# Designing a minibinder against an LptE-family protein

The target is the outer-membrane component (LptE family) of a lipooligosaccharide transport system from Campylobacterales.

Target sequence: MRFWILVFIAMLVTGCGYKPSSKIAESVLGNLIYVEVTINVEDPKNSVLIKDALKEVFISRLGRNIVPIEDAETKVYASLGSVSFPAIMHKDGFSVAYRANVTLNIKTVYSSGKQEHISTTGSYDFFVKTNNVITDTERFDAIKSASFDALDEYVATLSMRGLQ

Starting 77-residue binder: KRRIIIIIMRMKIIFRNFEKKLRKIEKFLRELMKALEKNKNEQRKERARFFFRLILERFRRYLIEFPEELREIMREL

Predicted starting complex, target first:
Amino acid sequence: MRFWILVFIAMLVTGCGYKPSSKIAESVLGNLIYVEVTINVEDPKNSVLIKDALKEVFISRLGRNIVPIEDAETKVYASLGSVSFPAIMHKDGFSVAYRANVTLNIKTVYSSGKQEHISTTGSYDFFVKTNNVITDTERFDAIKSASFDALDEYVATLSMRGLQ
Amino acid sequence: KRRIIIIIMRMKIIFRNFEKKLRKIEKFLRELMKALEKNKNEQRKERARFFFRLILERFRRYLIEFPEELREIMREL
């Protein structure tokens, strides 16, 4: 089973000498990265929180390399493409769990002037405290988690293209 | 009890999120193997090593996050 192979490999890695994930991103995006995040306005209140959540996601993954646009060798322009919250679990006719689906459209502009457009989707399943109701806090946290998933896919996609 | 059922449902969601992340790791490993079969020059080997490290780092991160989510549910007991 391939799953057992993955678990075995993880056990070998947990104890020793790994490089930070920001250093892996450096090999793909360079050392000096500008990040800009934009969001279509659907709800002014939530739009600000979502923009802050996405910025936090980028800082968490790329933070050591983020610089002002004047200093950047690589510019990353991320926009929120779509967000949905389909119900995935029901109990007694009530929706009790949802899936946050987030699509990020990311334009990468390299120092050479070359551009890449990558569209990625991330997802996150979550249980709600009140049946049929997703609170603003639950929505924010779910979008953040799904956005982490989508950003991880972006970095992986860039890395895979470098292999080809 | 109702409380136990709710806890089981919440744990099921956490396991689903973890399983989805593991499927993504498997996907990336498959893509890595495909790339290595096509061409074995030294430049591609070095890039493949970086991509493999990215895969391992993500797997390690998921293994840390999964127990933290479980501990959070246990605190609510």

All structures and binding effects here are computational predictions, not measurements.

## Aromatic positions on the binder's two helices

Design 1 changes binder Phe28, Phe52 and Leu54 to Tyr. Their original contacts are unknown, since the starting binder has no reliable placement. The modelled interface improves greatly, and this becomes the baseline. Tyr28 hydrogen-bonds to target Glu153 and lies against Ala156 and Met160. Tyr54 meets target Ile24, Val155 and Ala156 and bonds to the Asp152 backbone, while Tyr52 finds no lasting partner. Rings bearing hydroxyls plausibly suit this partly acidic, partly hydrophobic helix.

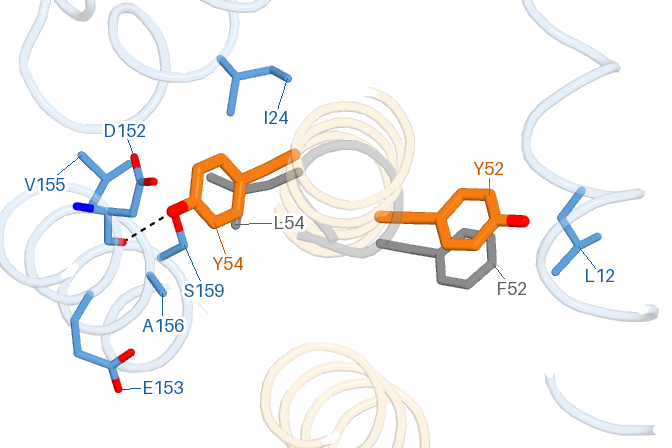
Binder Leu54 to Tyr and Phe52 to Tyr near target Ile24, Asp152 and Val155, with old side chains gray, new ones orange and target residues blue. Dashes in these pictures mark polar contacts in a single prediction; some don't hold up in repeat predictions, and the text doesn't count them.

Design 2 changes Tyr28 to Phe, Leu29 to Gln and Phe59 to Tyr. Tyr28 bonds to target Glu153, Leu29 has no regular contact, and Phe59 grazes target Ile9. Predicted binding is sharply reduced, leaving no dependable pose. Losing the Tyr28 hydroxyl may contribute, though that substitution is not isolated.

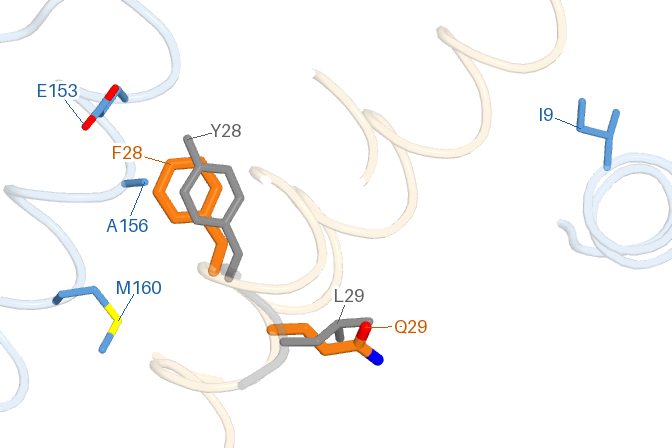
Tyr28 to Phe and Leu29 to Gln, with target Ile9, Glu153, Ala156 and Met160.

In design 3, Arg10 to Met alters a contact with target Phe127, and Phe50 to Trp one with target Ser27. Predicted binding is essentially unchanged, so the baseline stays. Both replacements keep their partners, suggesting that another long chain and a larger ring can serve similarly in this pose.

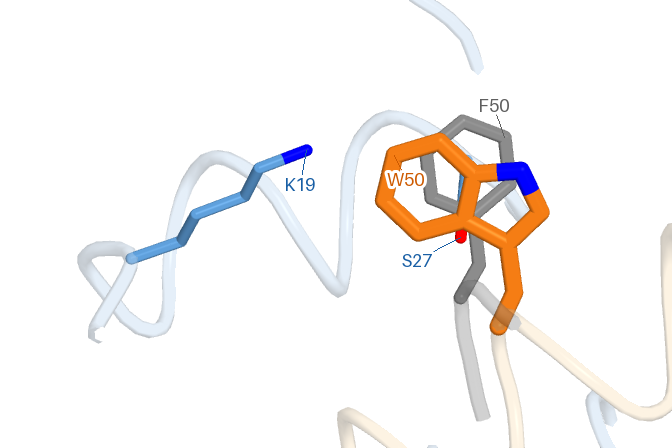
Phe50 to Trp beside target Lys19 and Ser27.

## Around the target's C-terminal helix and strands

Design 4 changes Lys20 to Arg and Arg47 to Leu. Lys20 hydrogen-bonds to target Ser123, and Arg47 to the backbone of target Gly162. The result is expected to be a much stronger binder and becomes the baseline. The pose shifts: Leu47 nestles among target Ser27, Val28, Ser159, Gly162 and Leu163, and Arg20 forms a salt bridge with target Asp125, despite the like charge of Arg99 nearby. Filling a largely nonpolar patch and pairing charges could both help.

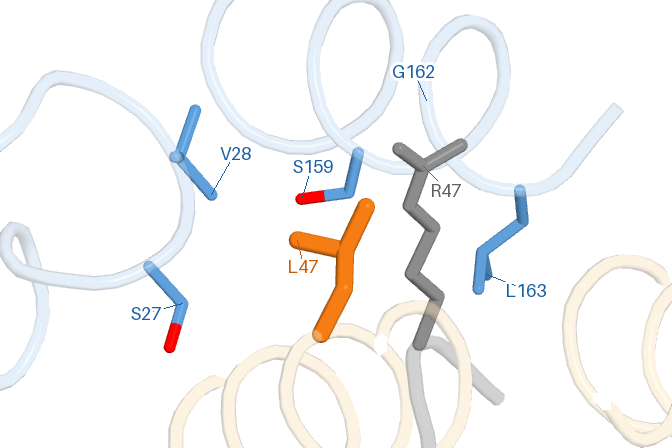
Arg47 to Leu among target Ser27, Val28, Ser159, Gly162 and Leu163.

Design 5 combines Ile13 to Met, Ala48 to Leu and Phe50 to Met. Ile13 touches target Met89, Ala97, Asp125 and Phe126; Ala48 brushes target Leu163; Phe50 covers target Ile24, Ser27, Val28 and Val155. The modelled interface deteriorates markedly. Leu48 reaches Leu163, but Met13 trades Met89 and Ala97 for Phe127, and Met50 retains only Ser27. The flexible methionines may fill these sites less well.

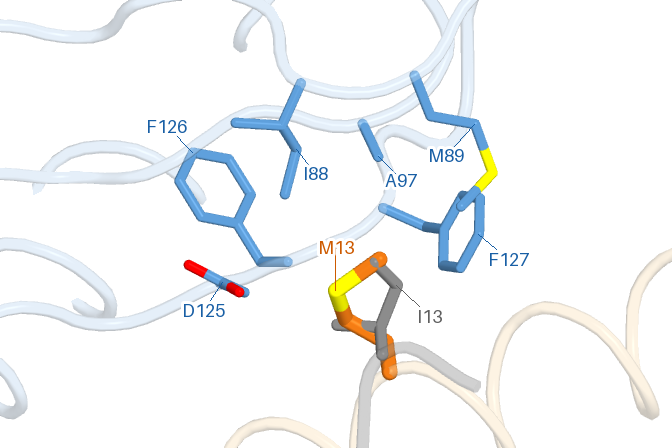
Ile13 to Met against target Met89, Ala97 and Asp125 through Phe127.

Design 6 changes Glu46 to Gln, Leu47 to Met and Tyr54 to Arg. Glu46 skims target Ser27, Leu47 fills its patch, and Tyr54 bonds to target Asp152 and rests on Val155. Predicted binding is greatly reduced, with no reliable placement. Disturbing two likely anchors together may be the cause.

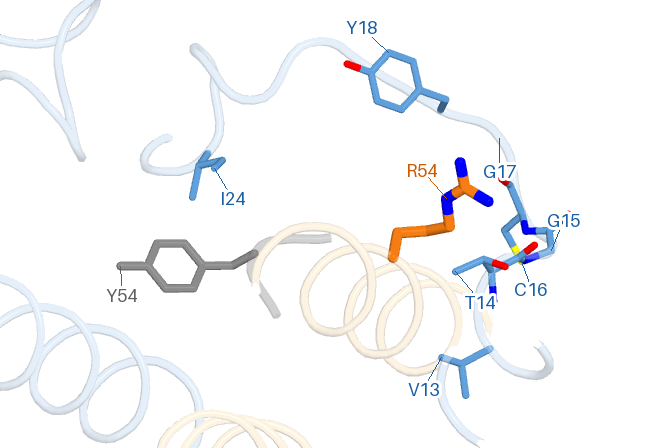
Tyr54 to Arg, overlaid on the baseline pose near target Val13 through Tyr18 and Ile24.

Design 7 makes Lys24 to Arg and Ala35 to Ser. Lys24 forms salt bridges with target Asp149 and Glu153, and Ala35 touches target Leu163. A much weaker binder is expected. Arg24 keeps both bridges and Ser35 still meets Leu163, so local contacts explain little. Elsewhere, binder Leu47 and Phe50 lose some packing, perhaps through altered seating.

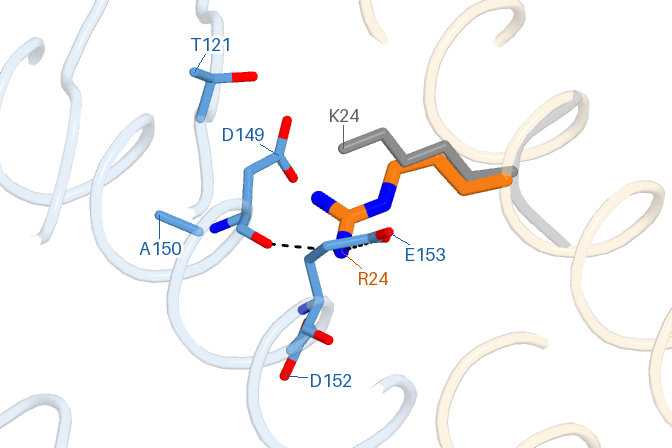
Lys24 to Arg beside target Asp149, Asp152 and Glu153.

Design 8 pairs Lys27 to Tyr with Arg44 to Val. Lys27 bridges to target Glu153, while Arg44 lies on target Leu163 and bonds to the Gln164 backbone. The modelled interface deteriorates substantially. Tyr27 touches target Met160 instead, and Val44 hardly reaches Leu163. The added ring apparently cannot compensate for the lost polar links.

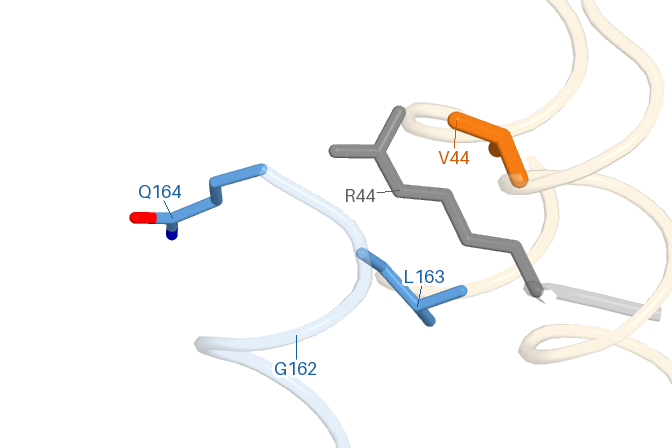
Arg44 to Val near target Gly162, Leu163 and Gln164.

Design 9 changes Glu26 to Arg, Ala35 to Asp and Phe50 to Tyr. Glu26 has no persistent partner, whereas Ala35 touches target Leu163 and Phe50 sits by target Ile24, Val28 and Val155. Predicted binding is much reduced, and the pose becomes uncertain. A charge and a hydroxyl probably fit these hydrophobic surroundings poorly.

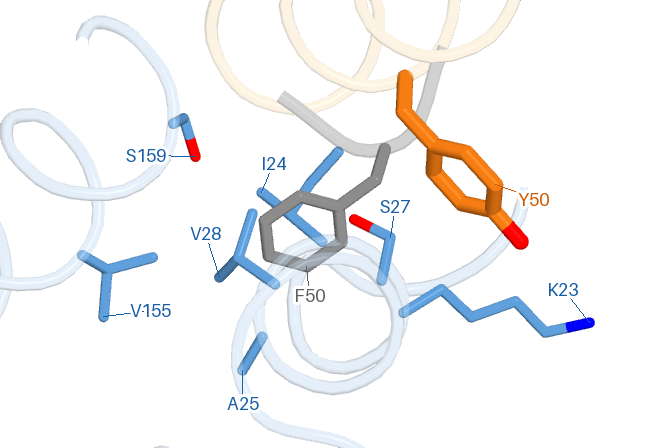
Phe50 to Tyr among target Ile24, Ser27, Val28 and Val155.

Design 10 carries Glu31 to Asp and Arg58 to Phe. Glu31 rests on target Met160; Arg58 lies against target Asp152 and the like-charged Arg61. This is expected to be a far weaker binder, with no convincing placement. A nonpolar ring may be ill suited to those charged neighbours, although either substitution could be responsible.

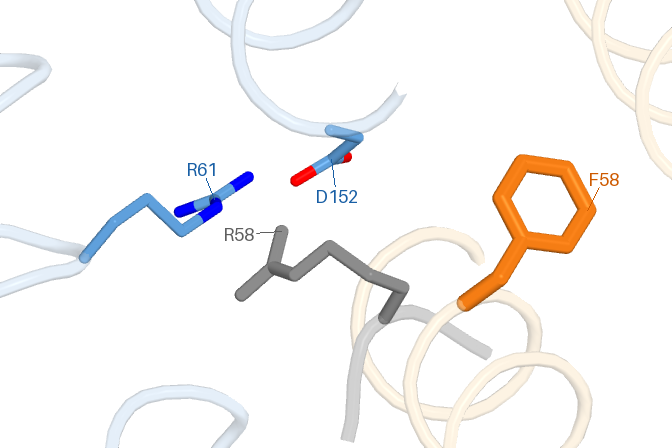
Arg58 to Phe beside target Arg61 and Asp152.

## The target's strand face

Design 11 changes Ile5 to Arg, Met9 to Phe and Lys12 to Ala. Ile5 grazes target Lys91, Met9 touches both Lys91 and Met89, and Lys12 also meets Met89. The modelled interface deteriorates severely. Arg5 brings positive charge near Lys91, Phe9 exchanges Met89 for target Phe127, and Ala12 loses contact. Repulsion and the uncovering of Met89 are plausible causes.

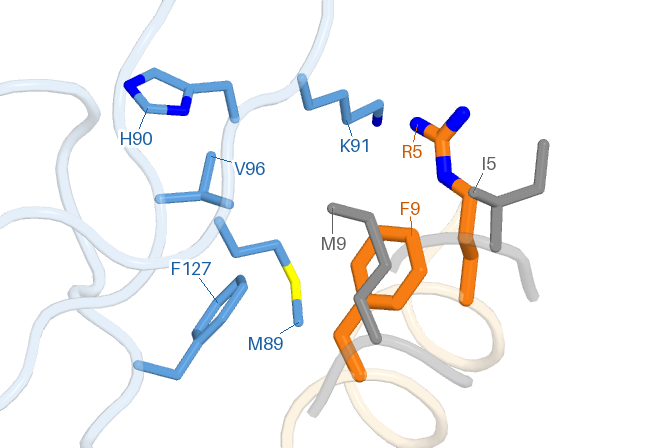
Met9 to Phe and Ile5 to Arg near target Met89, Lys91 and Phe127.

Design 12 introduces Glu19 to Ser, Arg20 to Phe and Arg53 to Gln. Of these, only Arg20 consistently engages the target, at Ser123 and Asp125. Predicted binding is heavily reduced. Ser19 stays free, Gln53 brushes target Lys19, and Phe20 leans on target Arg99. Losing the Asp125 salt bridge probably outweighs any relief from repulsion by Arg99.

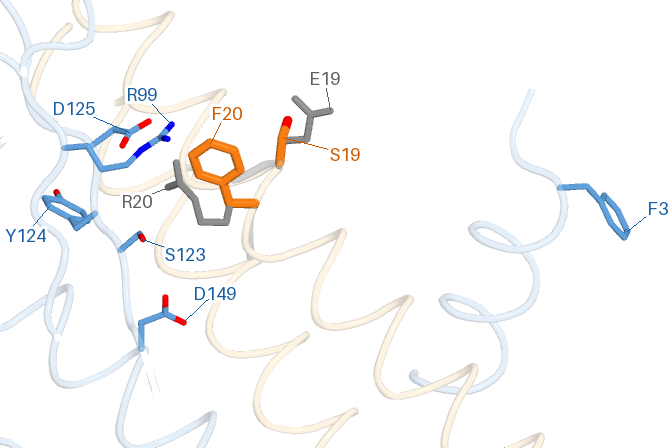
Arg20 to Phe and Glu19 to Ser, with target Arg99, Ser123 and Asp125.

Design 13 changes Ile13 to His, Glu19 to Tyr and Leu56 to Val. Only Ile13 has steady partners, including target Met89, Ala97 and Phe126. A far weaker binder is expected, and no trustworthy pose emerges. Polar histidine in this mostly hydrophobic site is the likeliest explanation.

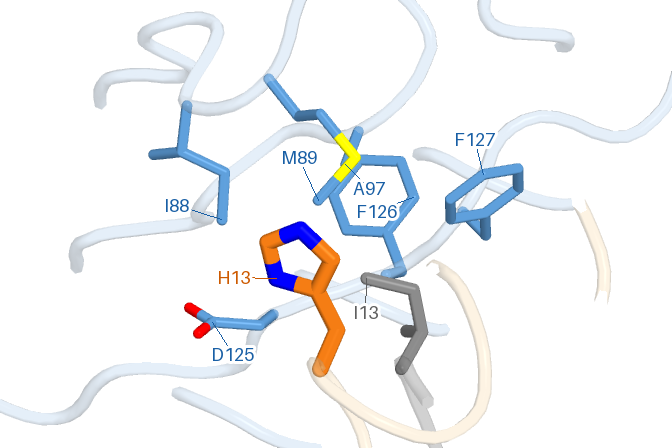
Ile13 to His near target Met89, Ala97 and Phe126.

## Contacts with target Met160 and Phe127

Design 14 combines Glu31 to Asp, Leu36 to Val and Glu37 to Arg. Glu31 touches target Met160, and the other two lack regular contacts. The modelled interface improves, making this the baseline. Asp31 still meets Met160, Val36 and Arg37 remain free, and binder Lys24 and Lys27 lose their bridges to target Glu153. These contacts do not explain the gain, but tolerance of Asp31 here points to Phe58 as the problem in design 10.

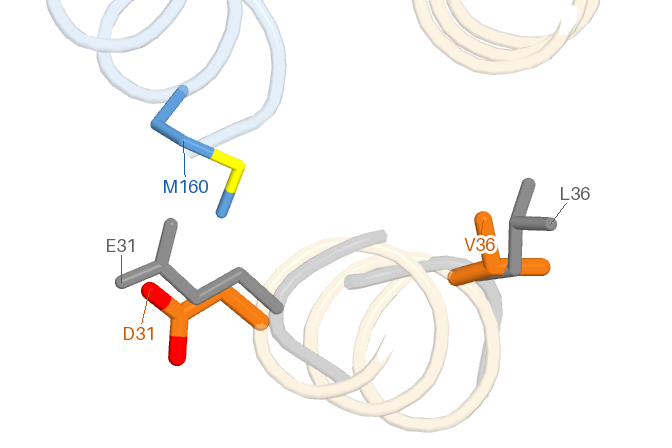
Glu31 to Asp and Leu36 to Val, with target Met160.

Design 15 changes Arg10 to Lys and Asp31 to Glu, at contacts with target Phe127 and Met160 respectively. Predicted binding is strongly reduced. Both contacts survive and the Glu153 bridges return, but binder Leu47 loses target Ser159, and binder Arg58 loses target Arg61 and Asp152. The second helix may sit less snugly.

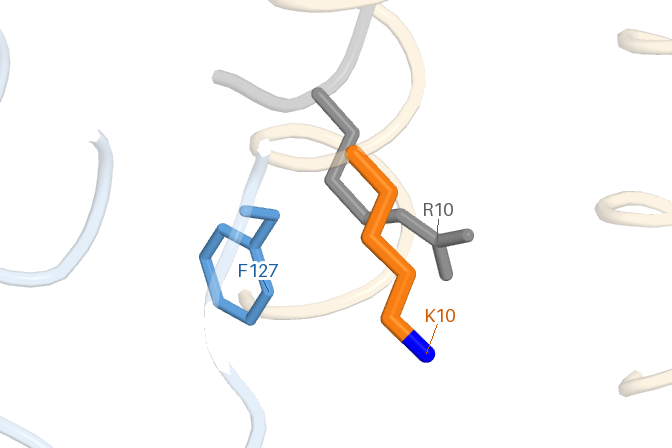
Arg10 to Lys against target Phe127.

Design 16 makes Met9 to Ile, Ile13 to Leu and Lys40 to Pro. Met9 touches target Met89 and Lys91, Ile13 spans target Met89, Ala97, Asp125 and Phe126, and Lys40 sits unengaged in the loop. Predicted binding holds about level, and the baseline is retained. Ile9 meets Met89 and Phe127, Leu13 meets Ala97, Phe126 and Phe127, and Pro40 stays free. Branched hydrophobic residues seem able to share this surface in different ways.

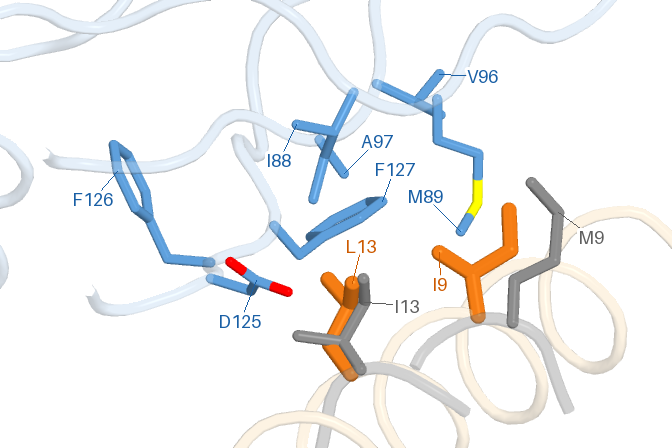
Ile13 to Leu and Met9 to Ile near target Met89, Ala97, Phe126 and Phe127.

Design 17 changes Ile13 to Leu, Asp31 to Glu and Arg44 to Lys. Ile13 lies on the target's strands, Asp31 on its Met160, and Arg44 on its Leu163 and Gln164. The modelled interface deteriorates sharply. Leu13 keeps its hydrophobic partners, Glu31 still touches Met160, Lys44 bonds to the target backbone, and the Glu153 bridges reappear. Since design 16 tolerates Leu13, suspicion falls on Glu31, shared with design 15, although the contacts offer no clear mechanism.

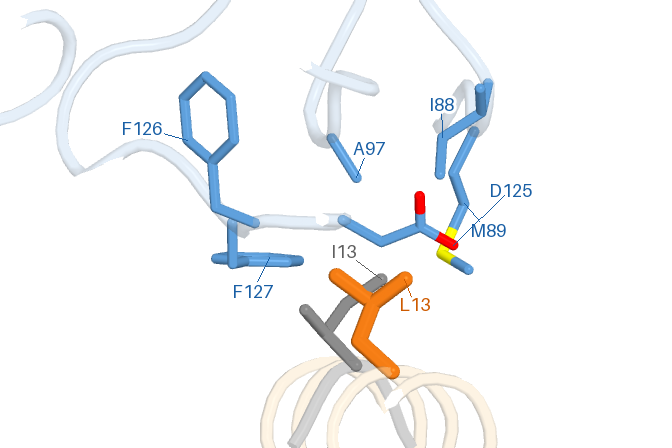
Ile13 to Leu among target Met89, Ala97, Phe126 and Phe127.

## What the target asks of a binder

Design 14 is the best overall, with predicted binding greatly improved over the start. It carries Arg20, Tyr28, Asp31, Val36, Arg37, Leu47, Tyr52 and Tyr54.

Final sequence: KRRIIIIIMRMKIIFRNFERKLRKIEKYLRDLMKAVRKNKNEQRKELARFFYRYILERFRRYLIEFPEELREIMREL

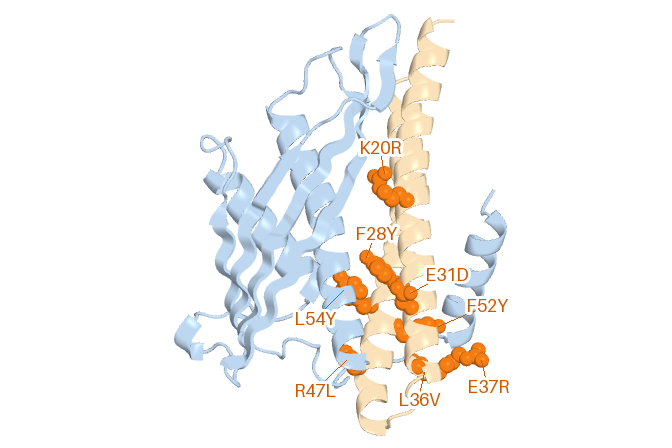
The final complex, with the target pale blue, the binder pale orange and side chains that differ from the start as orange spheres.

Along the target's C-terminal helix, the predictions favor hydrophobic packing from binder Leu47, Phe50 and Phe51, with Tyr28 against target Ala156 and Tyr54 hydrogen-bonding to target Asp152. Small, nonpolar Ala35 suits target Leu163, and Asp appears preferable to Glu at binder position 31. On the strands, they favor aliphatic side chains at binder positions 9 and 13, covering target Met89, Ala97 and Phe126.

Long, basic binder residues complete the modelled interface: Arg20 pairs with target Asp125, Lys24 with Asp149, Arg58 lies by Asp152, and Arg44 reaches the Gln164 backbone.

The predictions discourage polar groups at binder positions 13, 35 and 50, nonpolar replacements at 20, 44 and 58, and positive charge near target Lys91. Extra salt bridges alone do not ensure better predicted binding. Because every design combines substitutions, each single-position preference remains an inference.